Side-chain substitutions in a minibinder against a NifU N-terminal domain protein

The target was a NifU N-terminal domain-containing protein from Gammaproteobacteria, assigned to the NIF system of iron-sulfur cluster assembly.

Target sequence: MFINTVTVNIDFDYQGQHYELKDVIDIDHIIYHEDFYHCVYLSIAQSNNIDLHSYQLEIMMDQTIVFSNEKGCVQGCVSQGVLDLVLLKKAYQKVECLPVIERIIQQHIPKLECSDNITKALVDAYILGKNAS

Starting minibinder, 90 residues: MTLEEKEKKAREFAEKFKNASEEEMKKFFKEKSVSFLKMFIKDFYAVIAEELGISKEERLDFYLEFLKINKEELAEVAVKLLKELIKLLQ

In silico complex, binder last:
Amino acid sequence: MFINTVTVNIDFDYQGQHYELKDVIDIDHIIYHEDFYHCVYLSIAQSNNIDLHSYQLEIMMDQTIVFSNEKGCVQGCVSQGVLDLVLLKKAYQKVECLPVIERIIQQHIPKLECSDNITKALVDAYILGKNAS
Amino acid sequence: MTLEEKEKKAREFAEKFKNASEEEMKKFFKEKSVSFLKMFIKDFYAVIAEELGISKEERLDFYLEFLKINKEELAEVAVKLLKELIKLLQ
């Protein structure tokens, strides 16, 4: 139940000035929306007081987002500033199911201390079962 | 912050503003940064949503609509959430 966040940056020039826009994204809030990257651009615009109906937003949406300072399940999903969204969704699904898995274990085998490998195997089995429908 | 920490902070705000007028609340939030307003709304909507049993899908809809508003609107949302917190947390 830790924070799943990532820092996002967009750099661009407009009317002779250089802008460096920054935000911190809560993955939990947007991970399941159909247009994840659009949500990221909107969040950056909001945090930097850019009008959602402005030409500046249109320029921003053509710019590459640089991801950094990943926390929680985002760790390992960013390479050289580029987010692997498929990998992130898989990582998020695993983190989301951990409390369910821990509750099931506690219910059937109280006081069991599972190794990380056993926990990973149970998570994988749970996800396979959930996705089999 | 954990949900328990968010709830504790929400109760502190509700107590601080329980007798405040809407104008006092508006003045308070209009002086705050966008970063503060976003943090306030996200954290305290989470408390309200848990207290009211709002569905996960409905919470996600709120967060999407939340991204579509400007700073003046953020302050207005913050005032509405603070009023709801005062009502819910006594």

The site on the target combined a strand carrying the acidic D23 and D26, a stretch containing H29, Y32 and H33, and a helix presenting nonpolar C39 and L42 alongside polar S43, Q46 and S47. All structures and binding effects described here were computed predictions, not experimental findings.

The first variant combined V34A and L60Q in the binder, where V34 had rested against target S47 and L60 against target Y32. It was predicted to bind far more weakly than the starting design, which remained the current lead. No reliable complex emerged, but a smaller side chain and a more polar one may both have cost nonpolar contact.

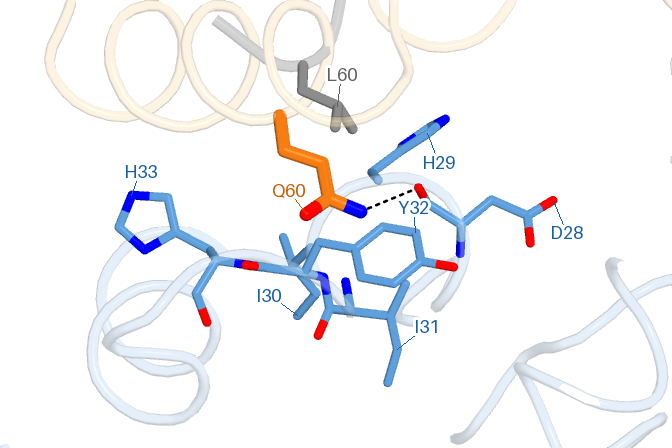
L60Q near target D28, H29, I30, I31, Y32 and H33, with the old side chain gray, the new one orange and target residues blue. Dashes in these pictures mark polar contacts in a single prediction; the text follows the consensus of the predictions, so the two can differ.

K38Y and Y63V came next. Binder K38 had formed a salt bridge with target D23 and hydrogen bonds with S43, Q46 and S47, while Y63 lay against target H29. In predicted binding, the pair was a large step backward. Its placement was uncertain, though tyrosine could not supply the lysine's charge, nor valine the reach of an aromatic ring.

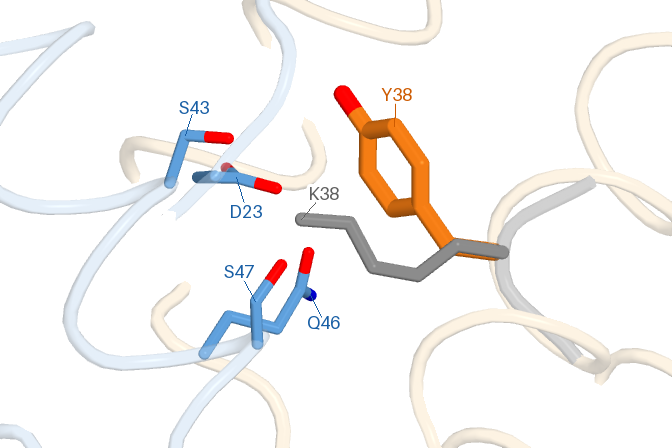
K38Y overlaid on the earlier pose, with target D23, S43, Q46 and S47.

K42G and A46D altered the binder's third helix, where K42 had leaned on target H29 and A46 had no stable partner. Together they strengthened predicted binding, and the variant became the current lead. G42 only grazed H29, while D46 hydrogen-bonded to it. Elsewhere, binder K68 met target L52, and binder D43 came near the like-charged target D26. Removing the lysine may have let the aspartate reach the histidine, although neither substitution was tested alone.

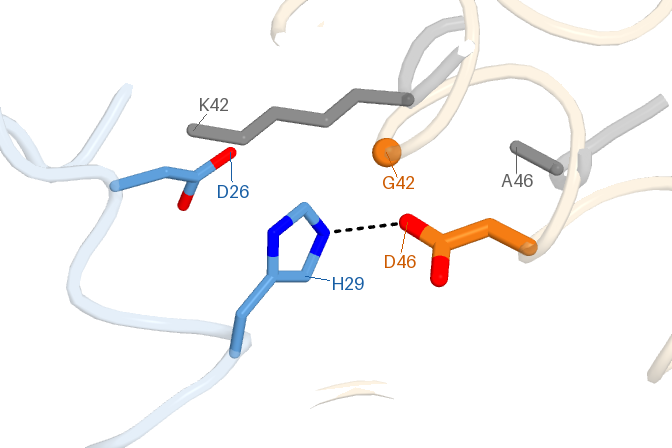
K42G and A46D with target D26 and H29.

F66D and L67Y changed the fourth helix. The backbone of F66 had hydrogen-bonded to target Q46, and L67 had nestled among target C39, L42 and S43. The pair was expected to impair binding severely and gave no dependable binding geometry. A charge in place of phenylalanine may have disturbed the helix, or tyrosine may have been too large for the leucine's place.

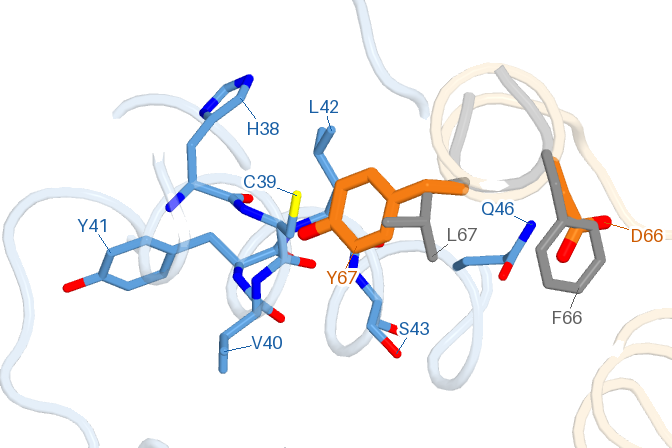
L67Y and F66D overlaid on the earlier pose, with target H38 through S43 and Q46.

K56N and I69T replaced a lysine that formed a salt bridge with target E96 and a loop isoleucine whose backbone bonded to target Q46. For modelled binding, this was highly detrimental. The arrangement was unresolved, leaving the missing charge and a less well supported loop as possible causes.

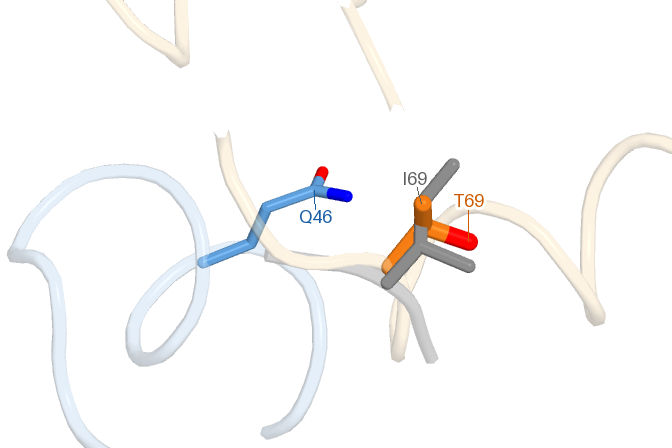
I69T overlaid on the earlier pose, with target Q46.

V34Q and I69Y both involved neighbors of target Q46, which V34 touched and I69 bonded through its backbone. The predicted affinity trailed that of the current lead by a wide margin. No trustworthy complex was obtained, so crowding by the larger side chains remained a conjecture.

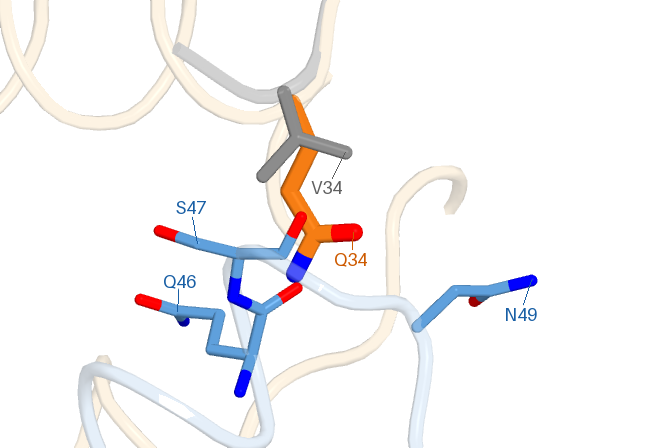
V34Q overlaid on the earlier pose, with target Q46, S47 and N49.

The K38Q and Y63T variant again changed the lysine paired with target D23 and the tyrosine beside target H29. It was computed to be much the weaker binder, with no settled position on the target. Glutamine could still donate hydrogen bonds, but the loss of the charge, the aromatic ring or both probably outweighed that.

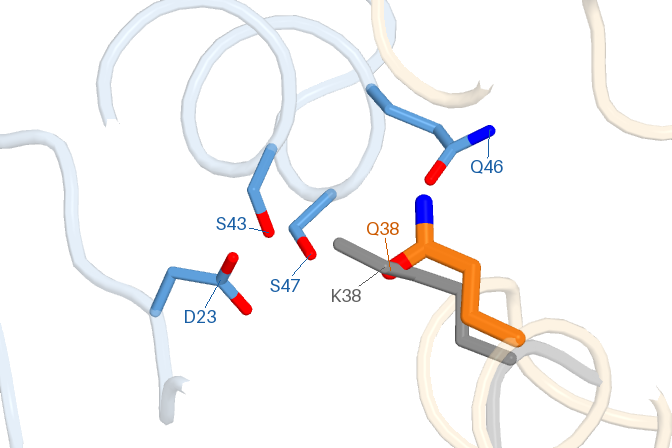
K38Q overlaid on the earlier pose, with target D23, S43, Q46 and S47.

D43I and D46S removed two binder carboxylates, the first near target D26 and the second bonded to target H29. In predicted binding, this was neither a clear gain nor a loss, and the current lead was kept. Neither new residue held a lasting contact. Relief of charge repulsion may have offset the lost hydrogen bond, or both may have mattered little.

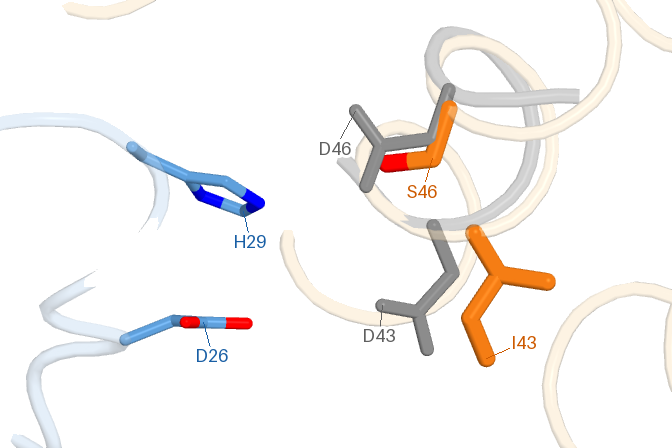
D43I and D46S with target D26 and H29.

K38R and L67F enlarged the basic residue facing target D23 and the hydrophobic residue on target C39, L42 and S43. The pair greatly weakened predicted binding, and the binder could not be placed reliably. Both substitutions preserved chemical character, which suggested a problem of fit without showing where.

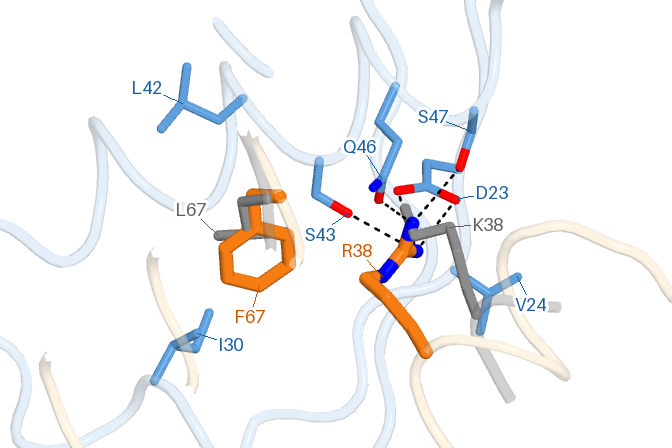
K38R and L67F with target D23, V24, I30, L42, S43, Q46 and S47.

A10V was paired with L64Y. A10 had no regular target contact, and L64 had touched target H33. The variant was predicted to improve binding and became the current lead. V10 remained without a partner, whereas Y64 kept H33 and extended across target H38, C39 and L42; binder D43 also no longer sat close to target D26. The ring's broader coverage was the likeliest explanation, though an indirect contribution from V10 was not excluded.

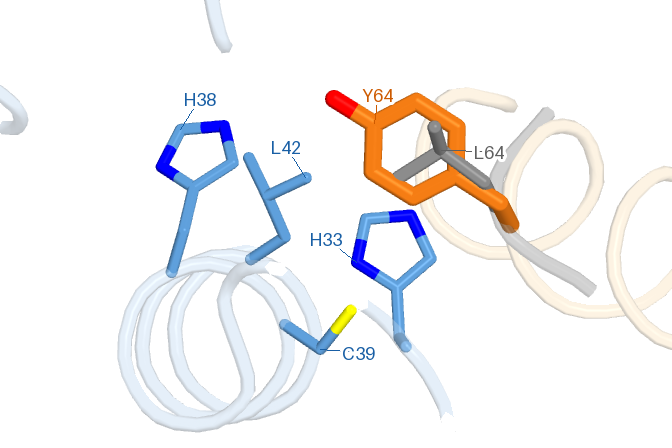
L64Y with target H33, H38, C39 and L42.

L67E and I69N put polar side chains in place of the leucine on target C39, L42 and S43 and the isoleucine whose backbone met target Q46. As far as computed binding went, they were strongly detrimental. No clear docking geometry resulted, but burying a carboxylate against a largely nonpolar patch would plausibly have been costly.

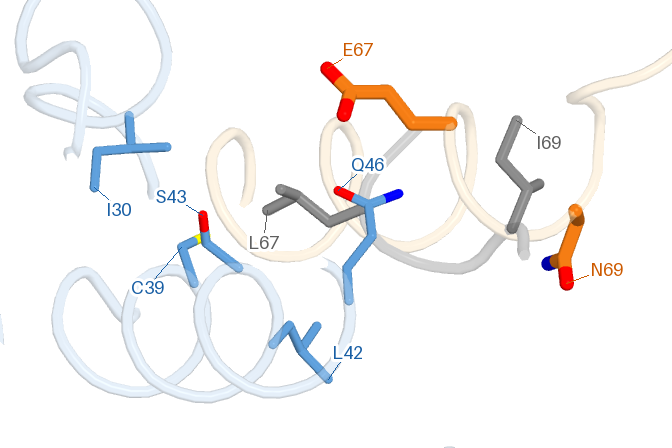
L67E and I69N overlaid on the earlier pose, with target I30, C39, L42, S43 and Q46.

M1D and Y63S replaced the binder's first residue, which touched target I3, and the ring against target H29. The modelled affinity fell far below that of the current lead, and the complex was poorly defined. Valine, threonine and serine at binder position 63 had now all accompanied large losses, suggesting a need for the ring, although each came with another substitution.

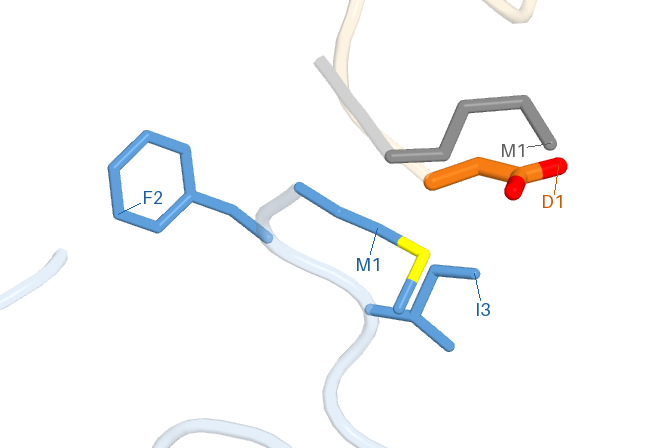
Binder M1D overlaid on the earlier pose, with target M1, F2 and I3.

The next variant carried D46E and K68I. D46 had bonded to target H29 while lying near target D26, and K68 had rested on target L52. This was predicted to be a far weaker binder, and no firm contacts could be assigned. The longer acid may have fitted poorly near D26, or branched isoleucine may have failed to follow the lysine's path.

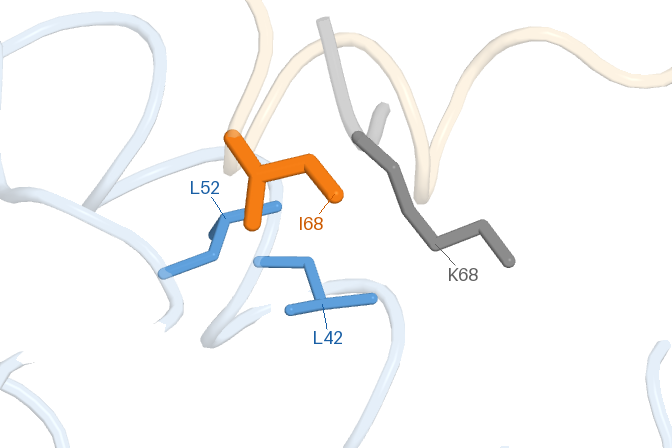
K68I overlaid on the earlier pose, with target L42 and L52.

K38N and Y64T shortened both the lysine linking target D23 to S43, Q46 and S47 and the tyrosine spanning target H33, H38, C39 and L42. In terms of predicted binding, they were a major setback. The binding mode was indeterminate, but neither short side chain seemed able to span the same distance.

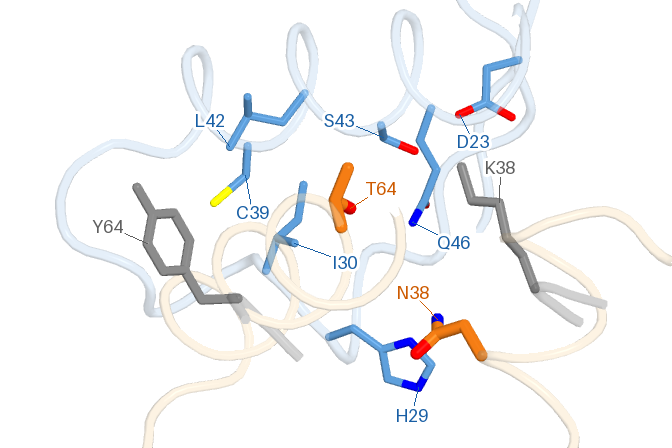
K38N and Y64T overlaid on the earlier pose, with target D23, H29, I30, C39, L42, S43 and Q46.

V34T and K68Y followed. V34 had only brushed target Q46, S47 and N49, while K68 lay on target L52. The substitutions sharply weakened modelled binding. T34 met target S47 and Y68 reached target L42 as well as L52, but the binder shifted, so these contacts may have come at the expense of the overall fit.

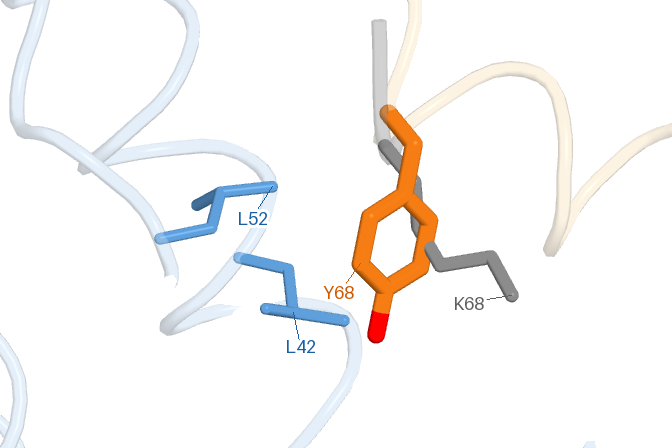
K68Y with target L42 and L52.

E5Q and I69L changed a glutamate in marginal contact with target M1 and the loop residue bonded to target Q46. They were expected to impair binding greatly. Q5 had no persistent contact, while L69 kept the backbone bond and reached target L128 as the binder moved. The local contacts did not readily explain the loss, although the displacement may have contributed.

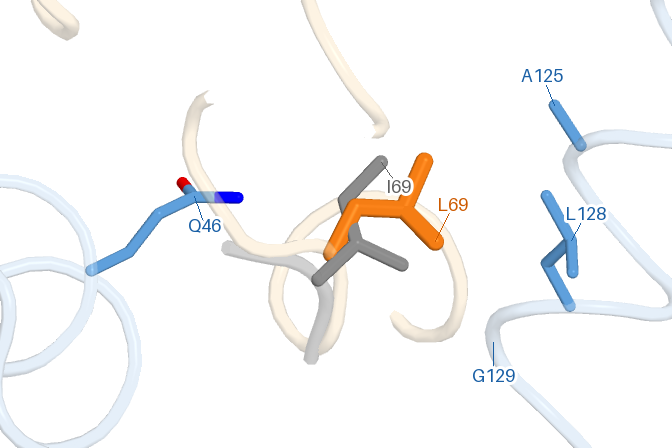
I69L with target Q46, A125, L128 and G129, the old binder overlaid on the new pose.

F36E was combined with K38R. F36 had lacked a consistent target partner, and K38 still joined target D23 to S43, Q46 and S47. For predicted binding, the combination was highly beneficial, and it became the current lead. R38 kept those partners and added a hydrogen bond to the backbone of target V24, while E36 lay against target F2. Binder L3 also gained contact with target E96, and binder K6 with target M1 and I3. Arginine's broad guanidinium group may have tied strand to helix more fully. Since K38R had fared badly alongside L67F, either that phenylalanine had been the obstacle or E36 supplied much of this gain.

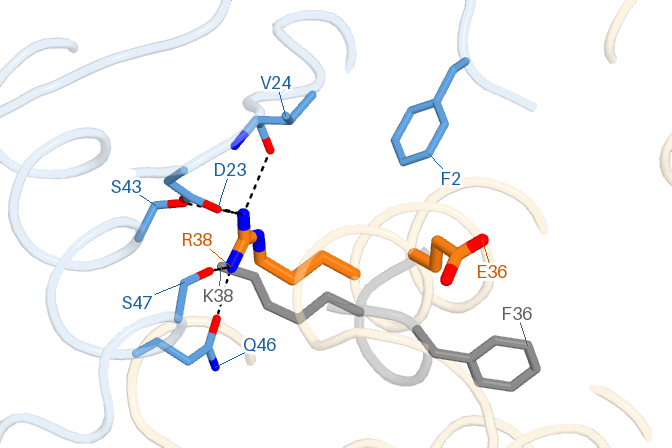
K38R and F36E with target F2, D23, V24, S43, Q46 and S47.

K6L and S35A replaced two polar residues. K6 had touched target M1 and I3 and formed a salt bridge with D28, and S35 had bonded to the backbone of target V24. The computed affinity lagged far behind that of the current lead. L6 retained only M1, A35 held no contact, and binder L3, K9 and E36 lost their contacts with target E96, M1 and F2, respectively. Removing the polar links apparently loosened this edge of the interface.

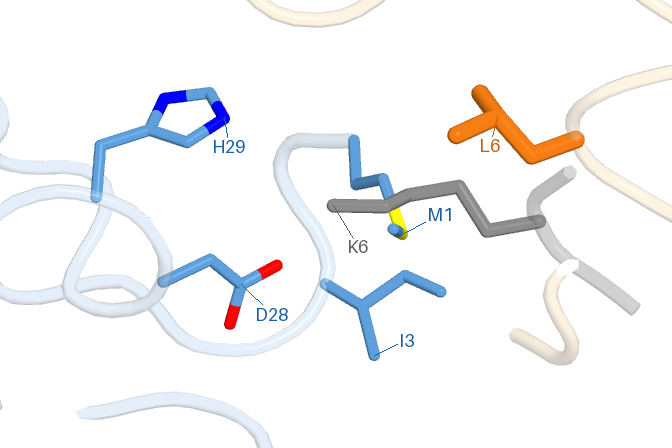
K6L with target M1, I3, D28 and H29.

R38V and L74M exchanged the arginine bonded to target D23, V24, S43, Q46 and S47 and a leucine against Q46. The variant was predicted to be much the weaker binder. M74 preserved the Q46 contact, but V38 merely skimmed target H29. Binder S35, D43 and L67 gained hydrogen bonds to target D23, H29 and Q46, respectively, while binder G42 and F66 lost their backbone bonds. The rearrangement probably could not compensate for the arginine's network.

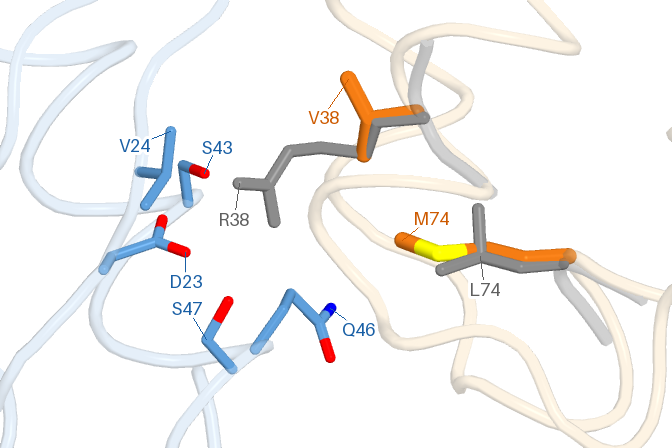
R38V and L74M with target D23, V24, S43, Q46 and S47.

The best design overall carried A10V, F36E, K38R, K42G, A46D and L64Y. It was predicted to bind far better than the start, with a confidently modelled interface.

Final sequence: MTLEEKEKKVREFAEKFKNASEEEMKKFFKEKSVSELRMFIGDFYDVIAEELGISKEERLDFYYEFLKINKEELAEVAVKLLKELIKLLQ

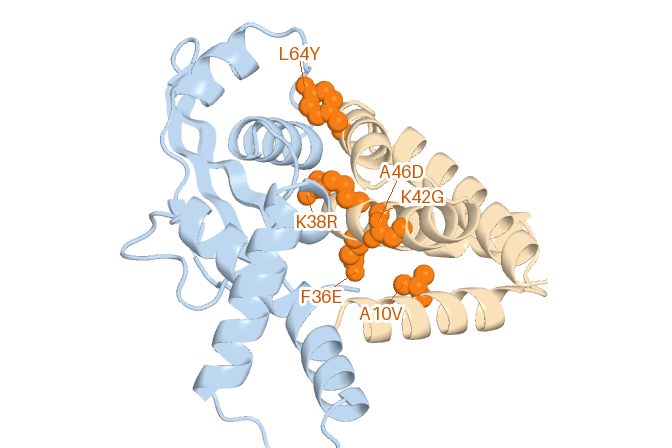
The whole final complex, with the target pale blue, the binder pale orange and side chains differing from the start as orange spheres.

Because substitutions came in pairs, the preferences at single positions remained inferences. The predictions favored a long, positively charged residue at binder position 38, arginine in the best design, linking target D23 and V24 to S43, Q46 and S47. On target C39 and L42 they favored binder L67 and the broad ring of Y64, with binder Y63 and the G42 and D46 pair around target H29. Support came from nonpolar V34, L60 and I69 and polar K6, S35, E36, K56 and K68 in the binder, with K6 and K56 meeting target acids. The predictions argued against neutral residues at binder position 38, small ones at 63 or 64, aromatic or acidic ones at 67, and even conservative replacement of I69.